The starting design was a nanobody of 124 residues, set against a bacterial nitroreductase. Every structure and outcome here was computed, by predicting the complex and scoring its interface, and none was measured.

The target sequence: MLDSPAVARPFPRLALRALSGLHIALYRLTRGRLGKRLARHDMLLLTTTGRHSGRPHTVPLLYLRVKGELAVIASYGGHPTHPDWYRNLLAEPHAEVQADGKSFPVIARTAEPAERPRLWALAVAEYPGYAGYQEKTDRTIPVVLLRRV

The starting nanobody: QVQLVESGGGLVQAGGSLKVSCAASGRTFDIYSVAWFRQAPGKEREFVSGINSGGGTNYADSVKGRFTISRDNTKNTVSLQMDSLKPEDTAVYYCAASDADLSKAWPPILFDYWGQGTQVTVSS

Folding the sequences together gives this model.
Amino acid sequence: MLDSPAVARPFPRLALRALSGLHIALYRLTRGRLGKRLARHDMLLLTTTGRHSGRPHTVPLLYLRVKGELAVIASYGGHPTHPDWYRNLLAEPHAEVQADGKSFPVIARTAEPAERPRLWALAVAEYPGYAGYQEKTDRTIPVVLLRRV
Amino acid sequence: QVQLVESGGGLVQAGGSLKVSCAASGRTFDIYSVAWFRQAPGKEREFVSGINSGGGTNYADSVKGRFTISRDNTKNTVSLQMDSLKPEDTAVYYCAASDADLSKAWPPILFDYWGQGTQVTVSS
Repeated sequence: MLDSPAVARPFPRLALRALSGLHIALYRLTRGRLGKRLARHDMLLLTTTGRHSGRPHTVPLLYLRVKGELAVIASYGGHPTHPDWYRNLLAEPHAEVQADGKSFPVIARTAEPAERPRLWALAVAEYPGYAGYQEKTDRTIPVVLLRRV
Repeated sequence: QVQLVESGGGLVQAGGSLKVSCAASGRTFDIYSVAWFRQAPGKEREFVSGINSGGGTNYADSVKGRFTISRDNTKNTVSLQMDSLKPEDTAVYYCAASDADLSKAWPPILFDYWGQGTQVTVSS
């Protein structure tokens, strides 16, 4: 539901925000006891600057590590439009990541077409549900690289 | 810009043991995952074992319990201890490296650096 291939689905805006808030709280409380796949090195919290509000918005995302960067997938469950966090990054690429108990600033970039096929293969290798999401939409699902600054 | 060199292959009797090693040089700090693949005559190259940046390991079902992968970061080497060897383990063993941090699946397409291979022959 929150851009996770296992839980992403279309919801009304208000319900989606409430579920996102609950998911963040559960991520913090249950890291070591529930869903090892979701609580371990697979999940980060990304805080972006709202493109309309200017306020911070935090979402939990599955991530991958590749060549000193973090990769996150703007799949939105195969929805035909981009998720808000990706649109926020297009407007302001500086963001904050919390992963493995540490918080640090990052700068985001969308993977270029030449590098995307390998990064997509990595995403599918680690989270097979992503393969189905690309089939559901005509948009090319962005792969976003986050480099610690 | 990473070079991989395998060593330790050879001929061994069934039930025996052998240790193959992979020495890495060049820009090795960008390498997050190292794996062993093998290829028997007339067969496709297959995954054997891998080790990631956090020390997490993975094994093909055919070798689980018999093979052990380990890493020595001070020597930039990854080793595969192969115990209880069988004739079907006969293959060229390749070391491969990736700048991606793998855990669940280890497809060859994610490995950009390959050694030239070392022959392991298990006689009956």

Numbering runs sequentially along each chain, not by an antibody scheme. The nanobody leaned almost entirely on its CDR3 loop, which lay across a strand and a helix of the target. On the strand side, the binder's Asp99 and Asp101 paired their backbones with the target's Lys67 and Arg65, while Ala100 nestled against the target's Val66 and Leu122. Along the helix, the binder's Ser103, Lys104, Ala105, Pro107, Leu110 and Asp112 met a stretch running from Arg118 to Glu126. From CDR1, Tyr32 rested on the target's Arg65. This design was the first baseline, and each mutant was built from the baseline of the moment and compared with it.

## Lys104 to Glu

Changing the binder's Lys104 to Glu gave a mutant that scored far below the baseline. This CDR3 lysine had lain against the target's Glu126, making hydrogen bonds that involved both backbones. With glutamate, no reliable pose emerged. Placing one acid beside another probably brought repulsion to a closely fitted spot.

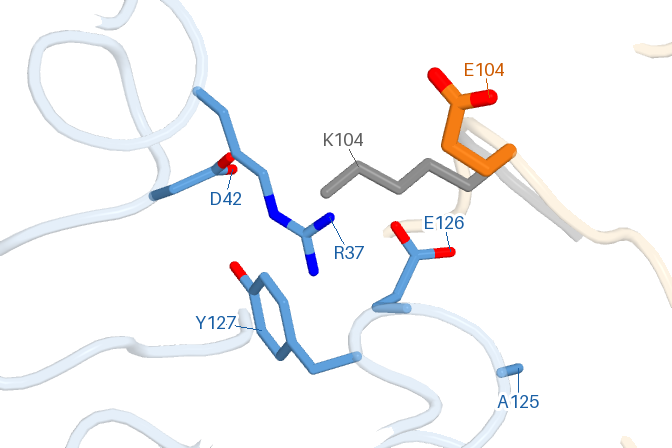
Lys104 to Glu, laid onto the earlier pose near the target's Asp42, Glu126 and Tyr127, with the old side chain gray, the new one orange and target residues blue. Throughout, dashed lines are the polar contacts of just the one model drawn; some don't hold up in repeat predictions, and the text doesn't count them.

## Ser103 to His and Leu110 to Val

Two CDR3 mutations, Ser103 to His and Leu110 to Val, together scored far below the baseline. The serine had hydrogen-bonded to the target's Glu126 through both side chain and backbone. The leucine had covered the target's Ala121 and Leu122, with a backbone hydrogen bond to Arg118. The mutant could not be placed with confidence. Histidine may have been too bulky or valine too short, but the pair could not separate these explanations.

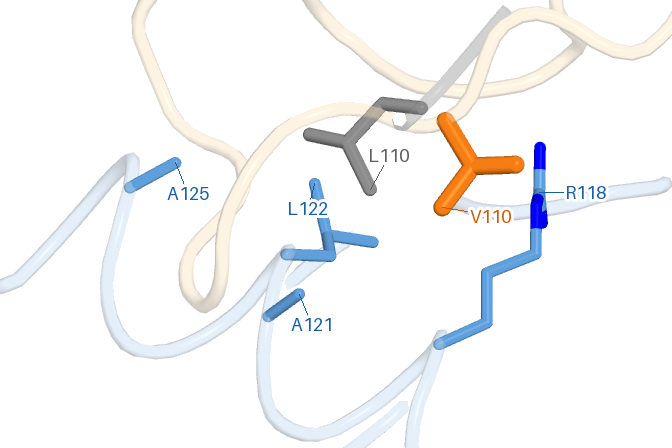
Leu110 to Val, laid onto the earlier pose by the target's Arg118, Ala121, Leu122 and Ala125.

## Ala105 to Met and Asp112 to Ile

With Ala105 to Met and Asp112 to Ile, both in CDR3, the mutant scored about level with the baseline, which was retained. Methionine rested on the target's Ala125, just as alanine had. Isoleucine gave up the aspartate's salt bridge to the target's Arg118 and only grazed that residue. The bridge therefore looked dispensable, although a gain at one position could have masked a loss at the other.

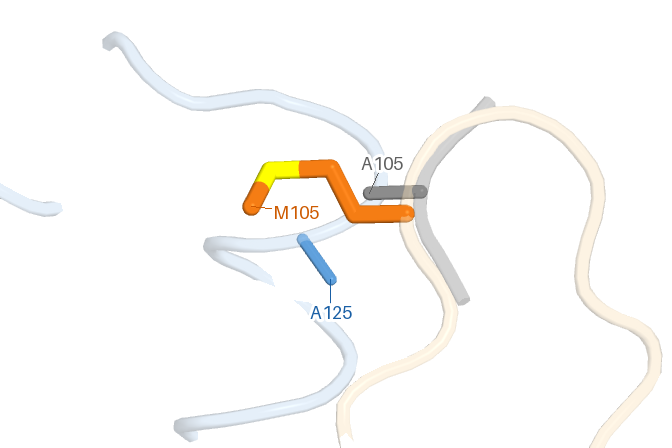
Ala105 to Met beside the target's Ala125.

## Ser53 to Glu and Leu110 to Phe

The combination of Ser53 to Glu in CDR2 and Leu110 to Phe in CDR3 scored below the baseline. The serine had only brushed the target's Arg65, whereas the leucine had sat snugly on the helix at Ala121 and Leu122. The mutant's pose was uncertain. A rigid ring may have fitted that patch poorly, though the new glutamate could also have been responsible.

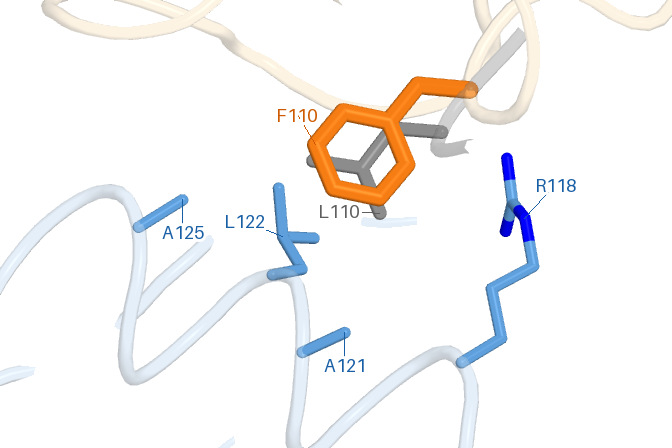
Leu110 to Phe with the target's Arg118, Ala121, Leu122 and Ala125.

## Leu110 to Pro

On its own, Leu110 to Pro scored far below the baseline. No dependable pose remained to preserve the leucine's contacts with the target's Arg118, Ala121 and Leu122. Proline has less hydrophobic reach and also constrains the backbone, so it plausibly disturbed both the packing and the shape of the loop.

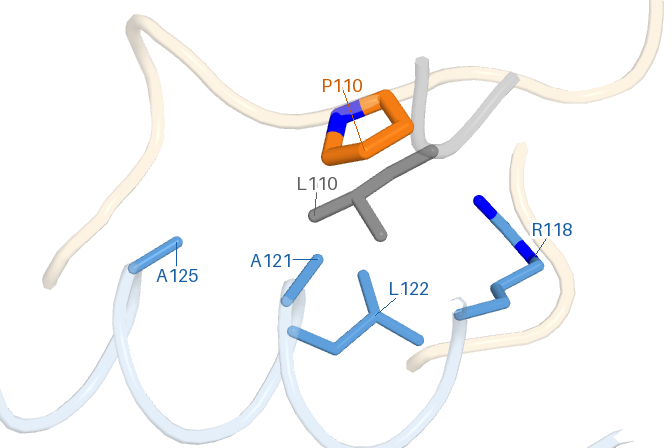
Leu110 to Pro by the target's Arg118, Ala121, Leu122 and Ala125.

## Asp99 to Phe

Mutating Asp99 to Phe left the design scoring far below the baseline. This CDR3 aspartate had linked the two halves of the site, lying against the target's Lys67 with a backbone hydrogen bond while forming a salt bridge to Arg118. The mutant found no convincing pose. A small acid seemed well suited to a place between two basic residues, where phenylalanine offered bulk and no charge.

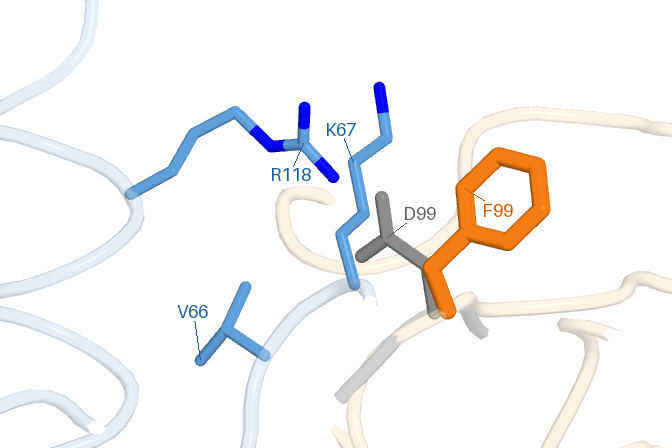
Asp99 to Phe among the target's Val66, Lys67 and Arg118.

## Asp112 to Asn

The Asp112 to Asn mutant scored above the baseline and took its place. At this CDR3 position, the salt bridge to the target's Arg118 became a hydrogen bond from a neutral side chain of similar size. The contacts alone did not explain the gain. Since the binder's Asp99 already paired with that arginine, a second acid may have added little while costing more to strip of water.

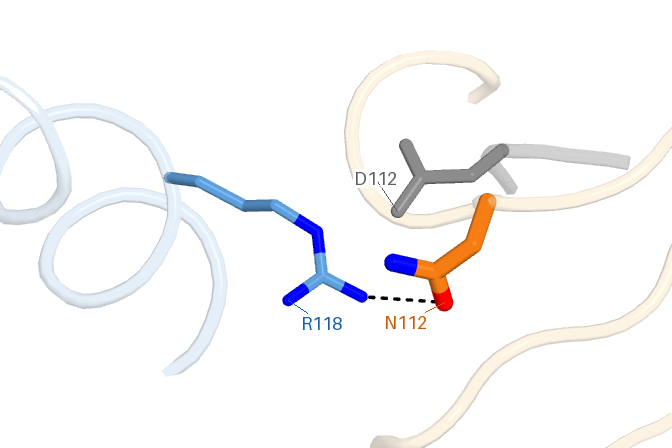
Asp112 to Asn next to the target's Arg118.

## Asp99 to Tyr and Leu110 to Tyr

Making Asp99 to Tyr and Leu110 to Tyr at once produced a mutant scoring far below the baseline. Both original residues had engaged the target's Arg118, with the aspartate also holding Lys67 and the leucine covering Ala121 and Leu122. With two large rings in their place, the pose could not be trusted. Neither mutation could be blamed alone, but the result matched earlier losses involving these positions.

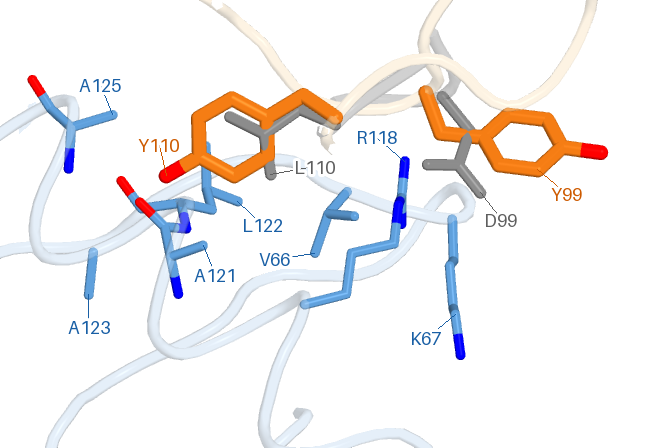
Asp99 to Tyr and Leu110 to Tyr, laid onto the earlier pose near the target's Lys67, Arg118, Ala121 and Leu122.

## Tyr32 to Leu

In CDR1, Tyr32 to Leu scored below the baseline. The tyrosine had leaned on the target's Arg65, while leucine made no lasting contact with the target. The salt bridge from the binder's Asp101 to Arg65 also disappeared. In this setting, the ring may have helped hold the flexible arginine where the aspartate could reach it.

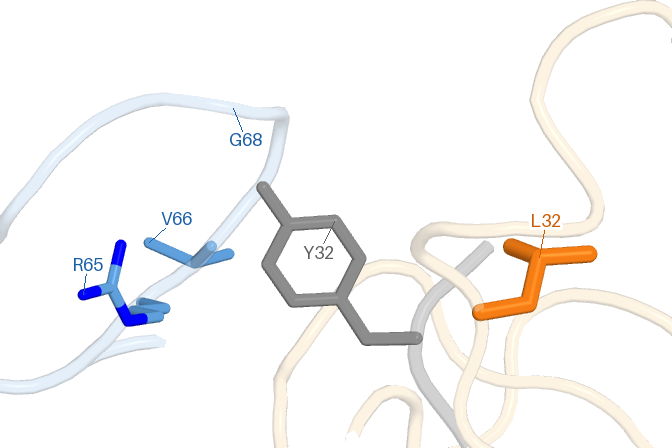
Tyr32 to Leu near the target's Arg65, Val66 and Gly68.

## Asp101 to Tyr

Next came Asp101 to Tyr in CDR3, which scored above the baseline and was carried forward alongside Asn112. Tyrosine kept both the backbone hydrogen bond and the packing with the target's Arg65, but gave up the salt bridge. An aromatic ring offers a broad surface to an arginine side chain, and that may have been worth more here than the charge pair.

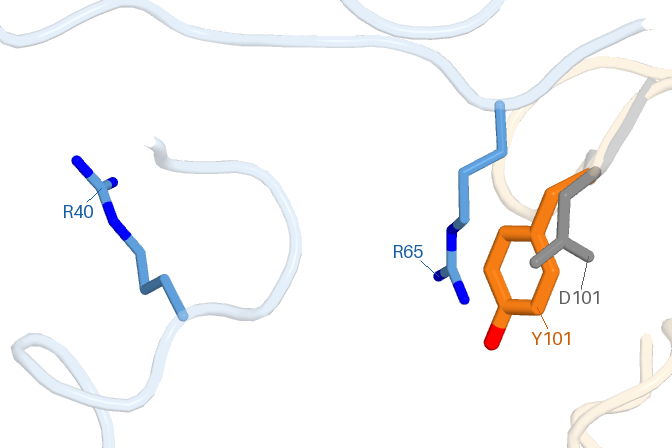
Asp101 to Tyr with the target's Arg40 and Arg65.

## Pro107 to Arg

Pro107 to Arg, also in CDR3, scored below the baseline. The proline had rested on the target's Ala125, whereas arginine merely skimmed Ala121. A long, charged side chain was probably a poor match for this small nonpolar patch, and the loop may have missed the proline's stiffness.

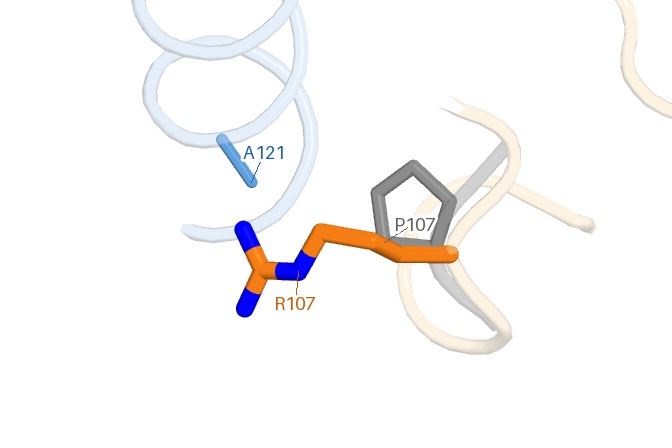
Pro107 to Arg near the target's Ala121, with the old binder laid onto the new pose.

## Gly54 to Asp and Leu102 to Val

Gly54 to Asp in CDR2, together with Leu102 to Val in CDR3, scored above the baseline, and both were kept. The glycine had made no consistent contact, but aspartate formed a salt bridge with the target's Arg65. Valine, like leucine before it, only grazed the target's Leu122 and Glu126. Elsewhere, the binder's Ile109 settled onto the target's Ala121, and Asn112 lost its hydrogen bond to the target's Arg118. The new bridge was an appealing explanation, but neither mutation was tested alone.

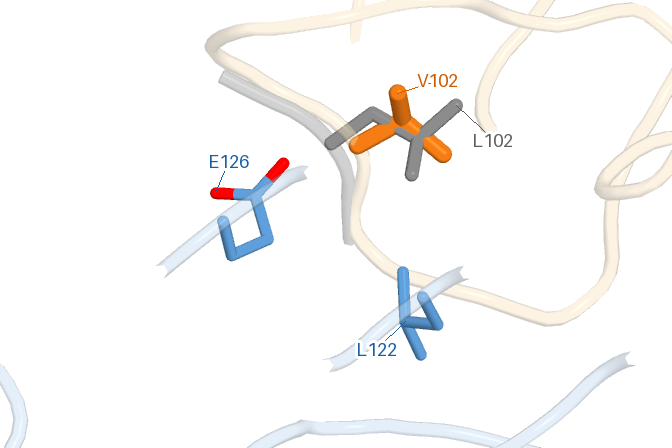
Leu102 to Val beside the target's Leu122 and Glu126.

## Ile109 to Gly

With Ile109 to Gly, the mutant scored far below the baseline. This CDR3 isoleucine had lain against the target's Arg118 and Ala121, and glycine kept only a faint touch on Arg118. Removing the side chain took away hydrophobic cover from the helix and probably loosened the loop as well.

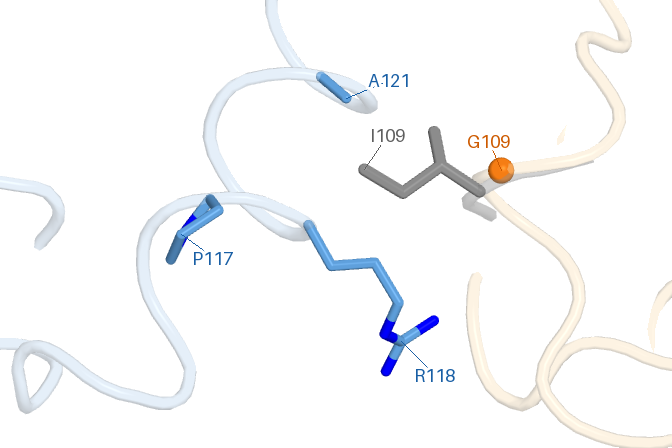
Ile109 to Gly by the target's Pro117, Arg118 and Ala121.

## Asn112 to Asp

Asn112 to Asp, a return to the starting residue, scored below the baseline. Asparagine had by then been making only slight contact with the target's Arg118, while aspartate pressed against it and restored the salt bridge. The added contact thus did not explain the outcome. Still, asparagine had now come out ahead of aspartate in two different backgrounds.

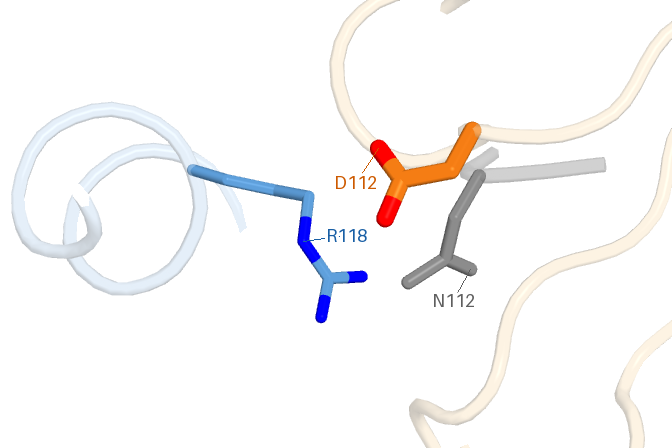
Asn112 to Asp next to the target's Arg118.

## Ile109 to Tyr

The mutant carrying Ile109 to Tyr scored far below the baseline. Where isoleucine had fitted against the target's Arg118 and Ala121, tyrosine left no credible pose. Taken with the glycine result, this suggested a space suited to a medium-sized aliphatic side chain, which glycine left empty and tyrosine overfilled.

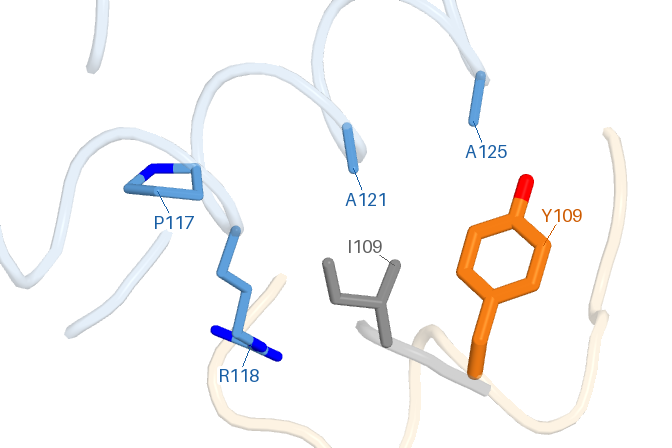
Ile109 to Tyr with the target's Pro117, Arg118, Ala121 and Ala125.

## Phe29 to Glu and Tyr32 to Leu

Two CDR1 mutations, Phe29 to Glu and Tyr32 to Leu, scored above the baseline and were both adopted. Position 29 had no stable contact with the target before or after. Tyr32 had by now lost its hold on the target's Arg65, and leucine packed against that arginine instead. The same leucine had scored below an earlier baseline, when Tyr32 still made contact and Asp101 had a salt bridge to lose. Its value may therefore have depended on its neighbours, although Glu29 could also have accounted for the gain.

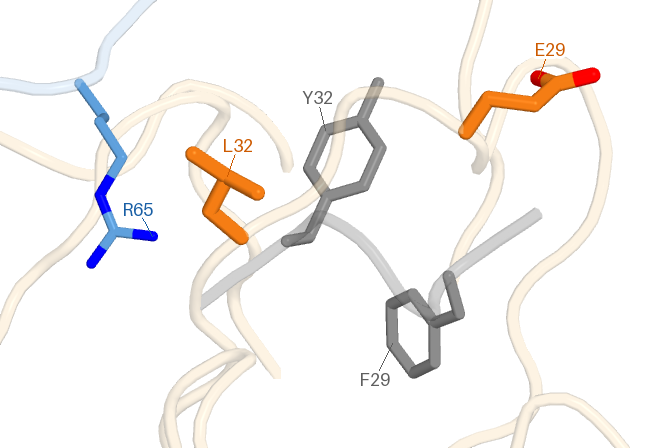
Tyr32 to Leu and Phe29 to Glu, with the target's Arg65.

## What the predictions favored

That mutant was the best design overall. It scored far above the start and had a confidently predicted interface, carrying Phe29 to Glu, Tyr32 to Leu, Gly54 to Asp, Asp101 to Tyr, Leu102 to Val and Asp112 to Asn.

Its sequence: QVQLVESGGGLVQAGGSLKVSCAASGRTEDILSVAWFRQAPGKEREFVSGINSDGGTNYADSVKGRFTISRDNTKNTVSLQMDSLKPEDTAVYYCAASDAYVSKAWPPILFNYWGQGTQVTVSS

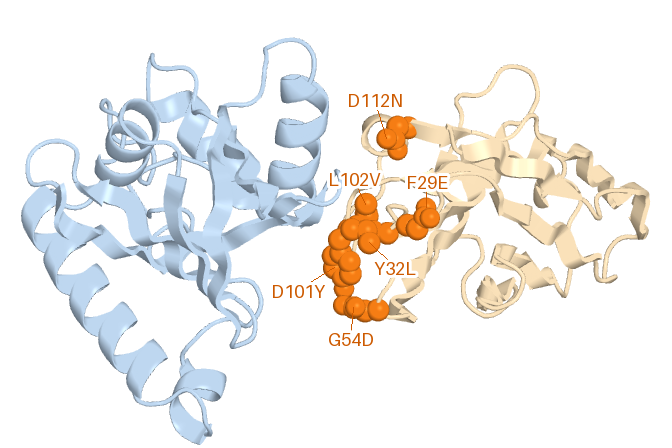
The whole final complex, with the target pale blue, the binder pale orange and side chains that differ from the start as orange spheres.

On the strand side, the predictions favored a binder that paired its backbone with the target at positions 99 and 101, with Ala100 tucked against the target's Val66 and Leu122. Position 99 did best as a small acid between the target's Lys67 and Arg118. Tyrosine was preferred to aspartate at 101, and in the best design the binder's Leu32 and Asp54 joined it around the target's Arg65.

Along the helix, they favored aliphatic side chains of moderate size, Ile109 and Leu110, over the target's Ala121 and its neighbours, with proline preferred to arginine at 107. The binder's Ala105 covered the target's Ala125, and Ser103 and Lys104 supplied hydrogen bonds to the target's Glu126. That lysine remained even though it ended up near the like charge of the target's Arg40.

The changes to avoid were an acid at 104, aromatic rings at 99 or 109, glycine at 109 and proline at 110. Other replacements at 110 also fared poorly, though only in pairs. At 112, the predictions favored neutral asparagine over an acid, even when that acid formed a salt bridge with the target's Arg118.